The site on this DUF3299 domain-containing protein from Flavobacteriales poses a mixed chemical problem. Aromatic and aliphatic side chains lie among charged groups and exposed backbone, so a binder must cover nonpolar surface without stranding polar atoms away from water. The starting design is a 77-residue minibinder.

Target: MRKILFSLLVICFAQGAFAQKQLVWQLLGMTTYQTDPGDSGELNYSPQFPAVLETQFEGEEVVISGYLIPIDLEAGKYALSKNPFTSCFFCGNAGPETVMELHFSENPGRFATDEYLMIKGTLQLNRNGSGLFFVLRNAEIHG

Starting binder: QKEFLKKQYVLMKRKEKEMKKKKSVSKFALLMVKDYLRYLEKLLKKYDDDDDDDDDIIYIARPSPAFFQIFKKLIFR

Predicted structure:
């Protein structure tokens, strides 16, 4: 057996550890936005993300906790909310910075609305107004 | 502005009917749309009633209008 092949295998084992970054709603909440007229008379919202979100979190694997909101189970549409959905009717100041899209890597199954979950995924920031400001791609329930 | 609100109401009312037909749409997504429709109805009534009702608006717990406009992009995309 060649000693060179053994050394290459050892090096490969050392490369698998990546630190996960804790994402918090307080950081997402630093996002501001401008309102622009849309094509069909709708208002568009153009987000301005904090620099640390863009430089340290965008494209990284993150973990964040929040309240699950199923939208359309067959279409696989889910959101994660900073606030419980059932009590959000009493918070008149909830804005678009308090919710994100979840794109699960596998169907998560059935969950109760407002179940508080820790979600792991890759953070994507949407700048063009075509959807929500924040997206977790390849999302999975963590823990 | 009244014409924009009327167009939004018609669109959202049609979307509500479509959502009611789908078993996979969650109860809470439908409640969000119903609450937004109620909000639009009150705004449209204000334009029809000569603006005397502003001080008597029943408290309606809801996220901001910006939240509804952004969140509906997830519902209808």

Every structure and binding outcome here is predicted, not measured. Each trial mutates the template, meaning the best design so far. Residues belong to the binder unless labeled as the target's.

## Trial 1: positions 24, 64, 74

S24->H, S64->T and L74->Q are computed to be unfavorable. In the template, both loop serines hydrogen-bond to the target, and L74 in helix 3 rests against target I71, E101 and L132. Glutamine may be too polar there, but the variant has no reliable pose to check.

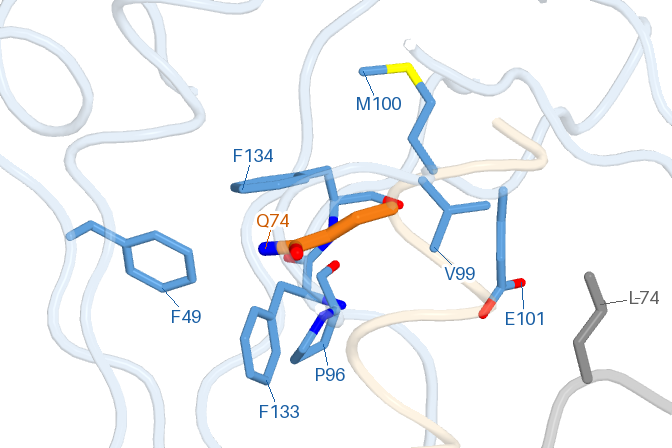
L74->Q overlaid on the template pose near target V99 and E101, with the old side chain gray, the new orange and target residues blue. In every panel, a dashed line is a polar contact in that particular model; the text counts only contacts that most of the models share.

## Trial 2: positions 64, 77

The pair S64->V and R77->K is computed to be unfavorable. Valine lacks the hydroxyl that bonds to the backbone of target A94, and lysine shortens the reach toward target E101. Either could matter, as the new contacts are uncertain.

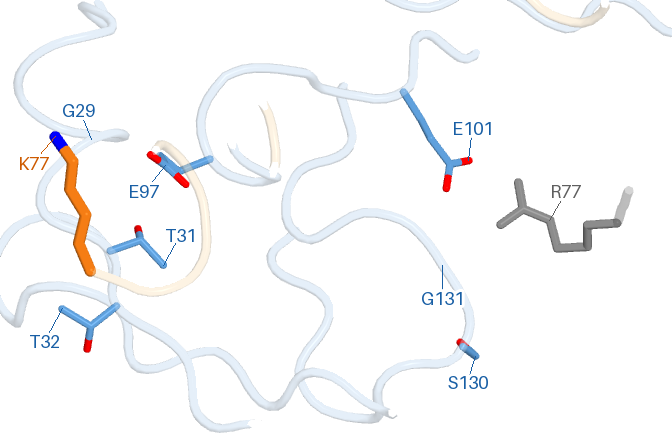
R77->K overlaid on the template pose near target E101 and S130.

## Trial 3: positions 11, 71

Combining L11->Y with F71->Y is computed to be unfavorable. L11 in helix 1 has no steady contact, whereas F71 in helix 3 meets target I71 and V99. A hydroxyl may suit that nonpolar patch poorly, though no dependable pose emerges.

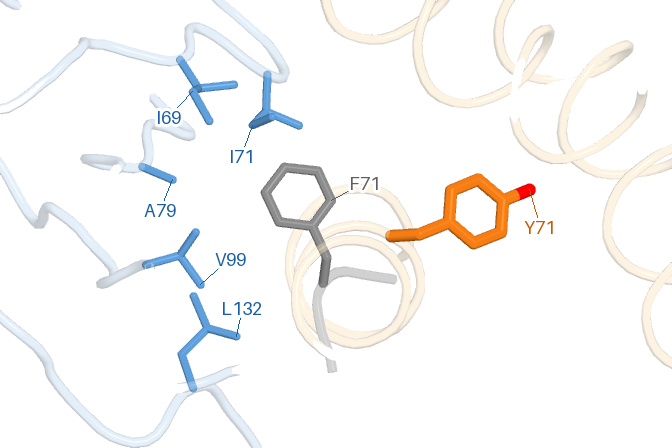
F71->Y beside target I71, A79 and V99.

## Trial 4: positions 28, 70, 74

F28->E, I70->N and L74->F are computed to be strongly favorable, and all enter the template. The pose shifts. F74 keeps leucine's neighbors and adds packing against target K77, A79 and F90, suggesting that the ring fills the space better. E28 in helix 2 stays against target F85 and gains a hydrogen bond to target T113. N70 gives up target P96 and L132 but bonds to the backbone of target Y45. No single mutation can take the credit.

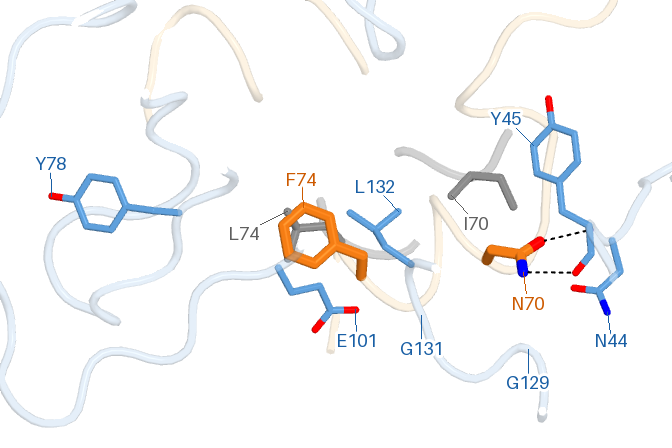
L74->F and I70->N among target Y45, E101 and L132.

## Trial 5: positions 72, 73, 77

Together, K72->R, K73->E and R77->K are computed to be unfavorable. Position 72 in helix 3 stays positive yet loses its salt bridge to target E42. Position 77 keeps its bridge to target E101 but drops a hydrogen bond to target S130, which position 73 still touches. P65 also leaves target F89 and F90, so the cost may be distributed.

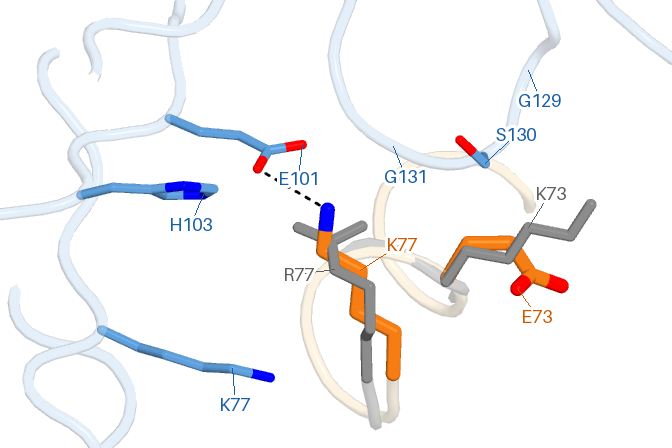
R77->K and K73->E near target E101 and S130.

## Trial 6: positions 29, 77

A29->S with R77->W is computed to be strongly unfavorable. Serine adds polarity where A29 in helix 2 meets target I71, and bulky tryptophan cannot replace arginine's salt bridge to target E101. With the variant's placement uncertain, both explanations are tentative.

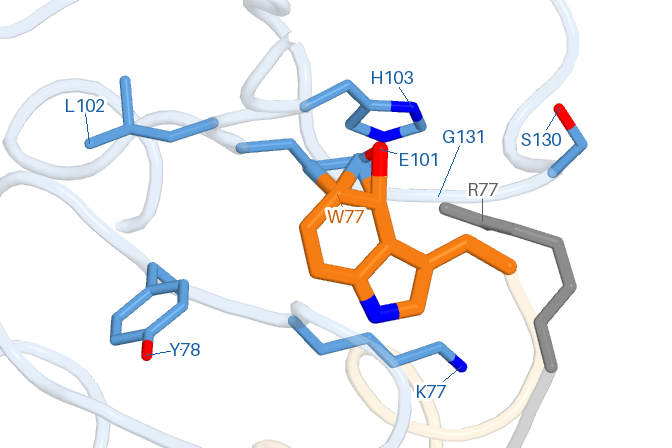
R77->W near target K77, E101 and H103.

## Trial 7: positions 25, 68, 71

The set V25->H, F68->V and F71->Y is computed to be very unfavorable. Loop residue V25 only grazes the target, but F68 covers target T35 and L43 through Y45, and F71 now meets target F90. Removing one ring and making the other more polar plausibly disrupts helix 3 packing, although no trustworthy pose shows it.

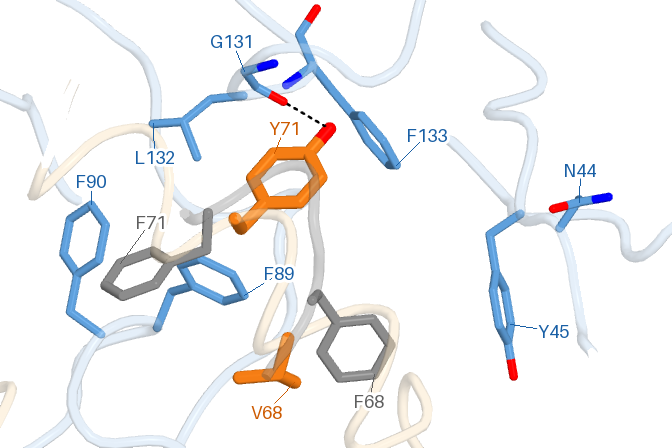
F71->Y and F68->V near target Y45, F89 and F90.

## Trial 8: positions 71, 74

Introducing F71->H and F74->Y is computed to be strongly unfavorable. Both template rings touch target F90, and both replacements bring polar atoms that need partners when buried. That may explain why no clear pose is found.

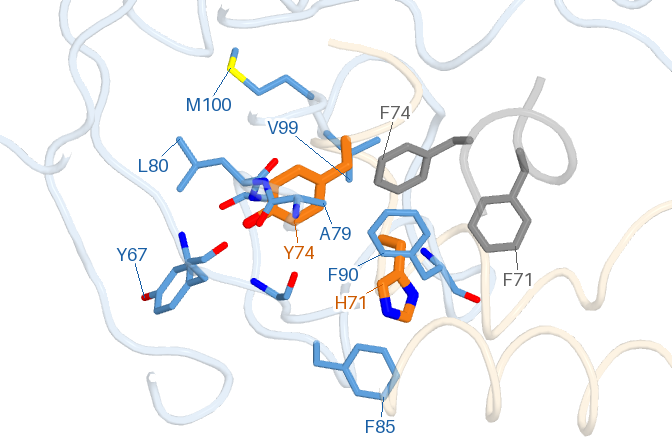
F74->Y and F71->H overlaid on the template pose near target A79 and F90.

## Trial 9: positions 22, 74, 77

K22->L, F74->Y and R77->A are computed to be highly unfavorable. They remove the charges that pair with target D72 and E101 and add a hydroxyl to the closely surrounded F74 ring. The pose is unreliable, and these effects cannot be separated.

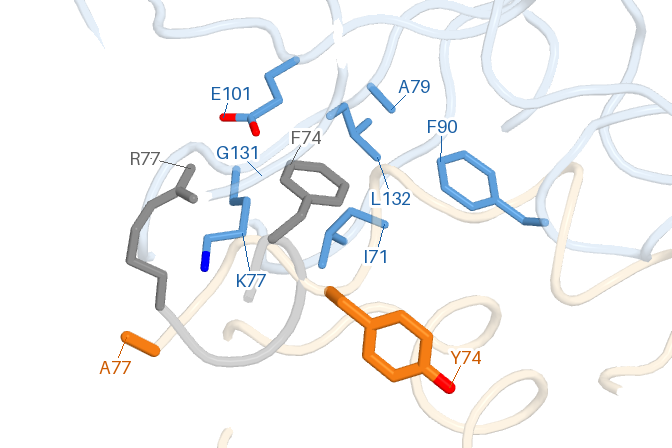
F74->Y and R77->A overlaid on the template pose near target I71, F90 and E101.

## Trial 10: positions 68, 71

The double mutation F68->M and F71->I is computed to be strongly unfavorable. M68 loses the ring's contacts around target L43 and Y45, while isoleucine at 71 still reaches target F90. F4 and P65 also lose contacts. Hydrophobicity alone seems insufficient to preserve this packing.

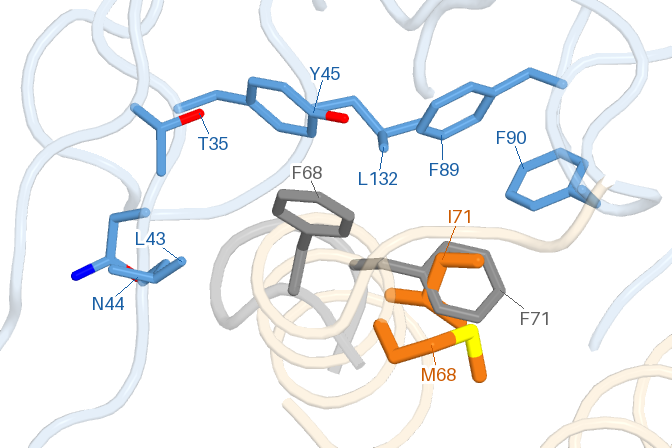
F71->I and F68->M near target L43, Y45 and F90.

## Trial 11: positions 26, 75

Pairing S26->V with I75->Q is computed to be very unfavorable. Loop residue S26 hydrogen-bonds to the backbone of target P70 and I71, which a valine side chain cannot do. Glutamine puts an amide where I75 leans on target I71. Neither mutation can be placed with confidence.

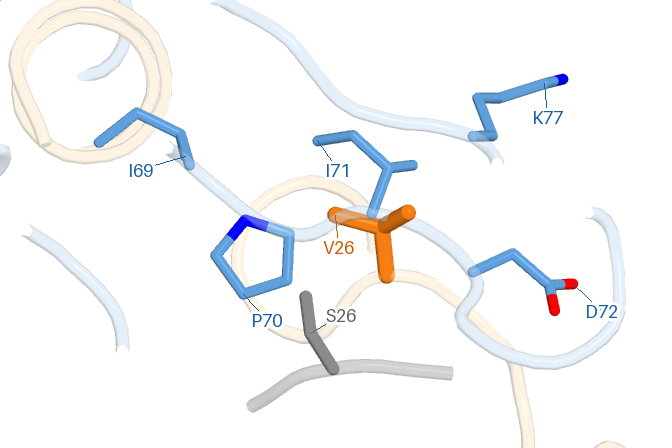
S26->V overlaid on the template pose beside target P70 and I71.

## Trial 12: positions 28, 36

In helix 2, E28->L and Y36->W are computed to be strongly unfavorable. Leucine cannot keep the hydrogen bond to target T113, and tryptophan enlarges a residue that merely brushes target E42. Without a credible pose, the cause stays open.

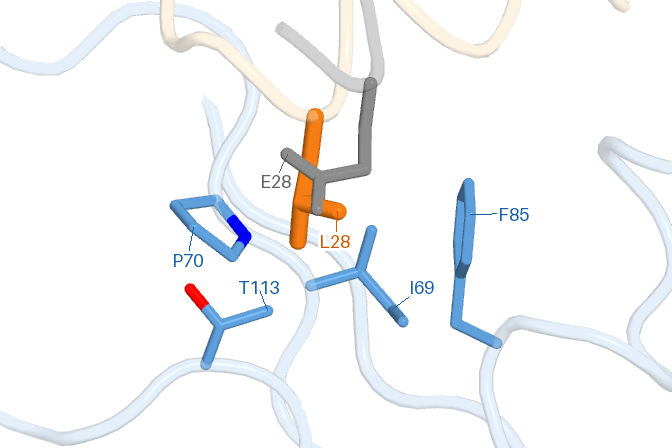
E28->L near target F85 and T113.

## Trial 13: positions 63, 75

P63->F plus I75->V is computed to be unfavorable. In its loop, F63 gains packing against target C91 and G92, while position 75 switches from target I71 to target F90. P65 loses target F89 and F90, but other contacts form, so the contacts give no clear explanation.

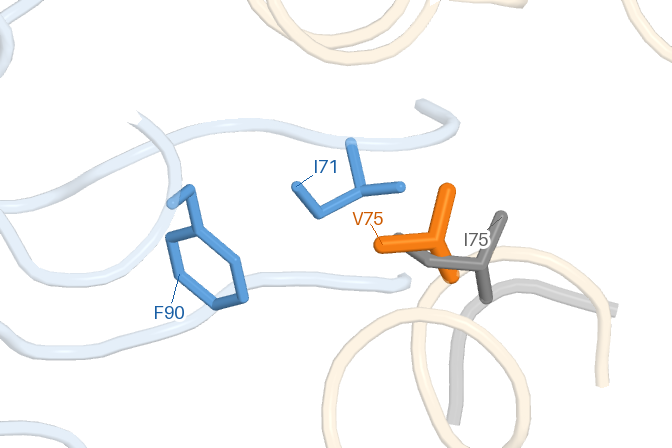
I75->V with target I71 and F90.

## Trial 14: positions 22, 26, 74

Making K22->L, S26->V and F74->W is computed to be highly unfavorable. The loop loses the side chains that bond to target P70, I71 and D72, and tryptophan may crowd the space around position 74. No reliable pose is available to confirm this.

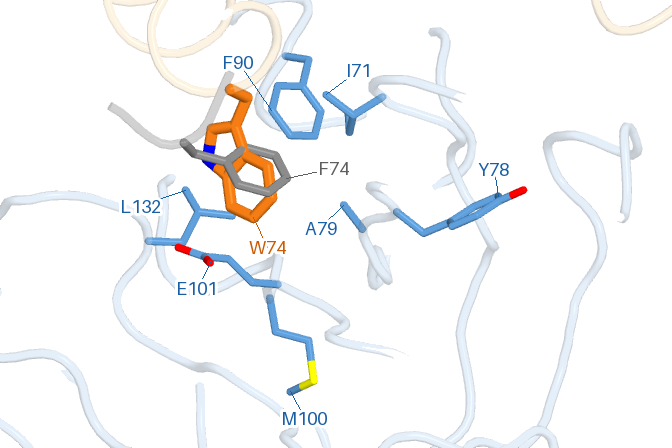
F74->W among target I71, A79, F90 and L132.

## Trial 15: positions 1, 24, 71

Q1->S, S24->F and F71->M are computed to be strongly unfavorable. Q1 has no lasting contact, so the likelier costs are the S24 hydrogen bond to target D72 and the F71 ring against target F90. The variant's own contacts are unresolved.

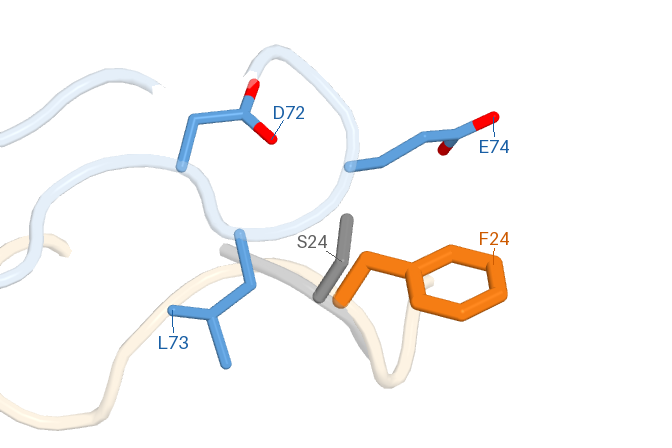
S24->F beside target D72, L73 and E74.

## Trial 16: positions 63, 66, 73

The combination P63->R, A66->L and K73->N is computed to be favorable and becomes the template. N73 stays against target S130 and adds a hydrogen bond to the backbone of target G129, a natural role for a short amide. R63 only skims target G92, and L66 has no steady contact. The new bond may contribute, but it is not tested alone.

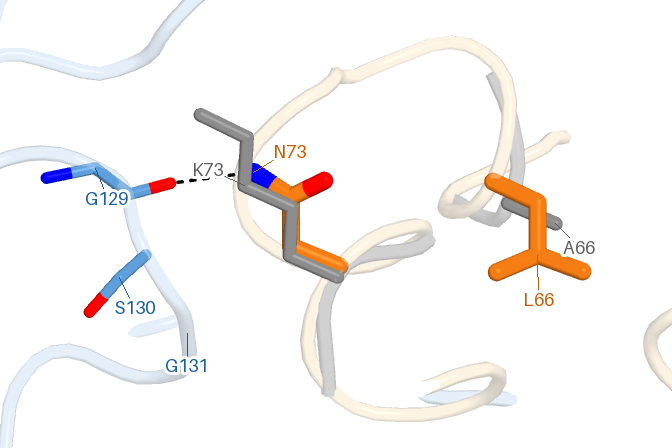
K73->N and A66->L with target G129, S130 and G131.

## Trial 17: positions 67, 77

F67->L and R77->V are computed to be favorable, and both are kept. As the pose shifts, position 67 in helix 3 moves from target L43 to target F89 and F90. V77 keeps the backbone hydrogen bond to target K77 but gives up arginine's bonds to target E101 and S130. L66 now reaches target Y33, and K27 bonds to target T113. These gains may outweigh the lost salt bridge.

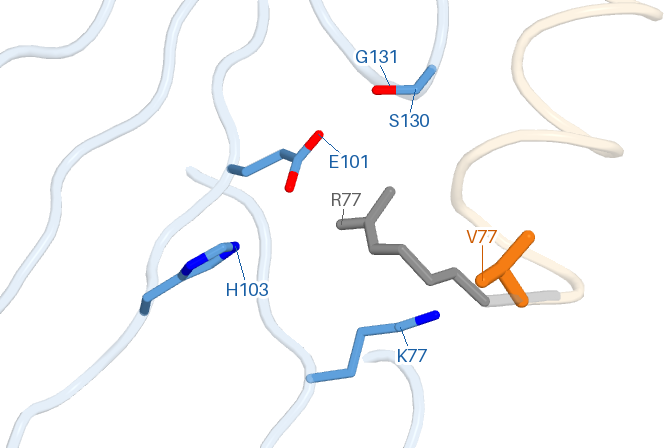
R77->V near target K77, E101 and S130.

## What the predictions favor

The overall best design comes from trial 17 and is computed to be far more favorable than the start.

Final binder: QKEFLKKQYVLMKRKEKEMKKKKSVSKEALLMVKDYLRYLEKLLKKYDDDDDDDDDIIYIARRSPLLFQNFKNFIFV

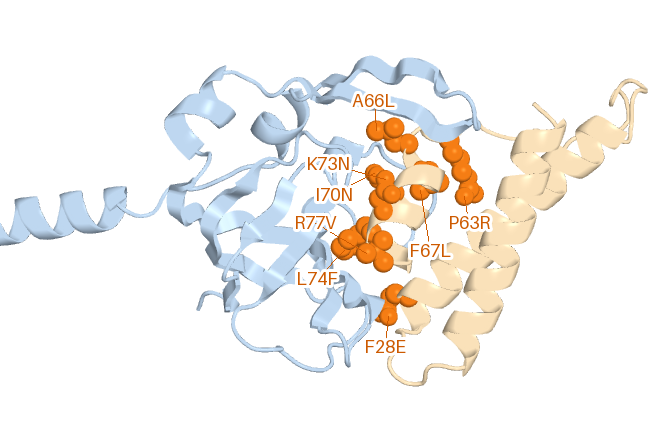
The final complex, with the target pale blue, the binder pale orange and side chains that differ from the start as orange spheres.

Because mutations come in groups, preferences at single positions are inferences. The predictions favor a nonpolar face on helix 3 against target I71, F89 and F90, built from L67, F71, F74 and I75. Every tested replacement of F71 occurs in an unfavorable variant, as do glutamine, tyrosine and tryptophan at 74.

Around that face, they favor polar side chains with specific partners: K22 and S24 for target D72, S26 for the backbone of target P70 and I71, E28 for target T113, K72 for target E42, and N73 for the backbone of target G129. Small A29 fits against target I71, and N70 ends up against target F89, F90 and L132. Position 77 retains its backbone bond, while its charge appears dispensable, at least with valine there and leucine at 67.

The changes to avoid, by these predictions, are making the loop's polar anchors hydrophobic, adding polar atoms to the central phenylalanines, and assuming that similar charge or hydrophobicity preserves a contact.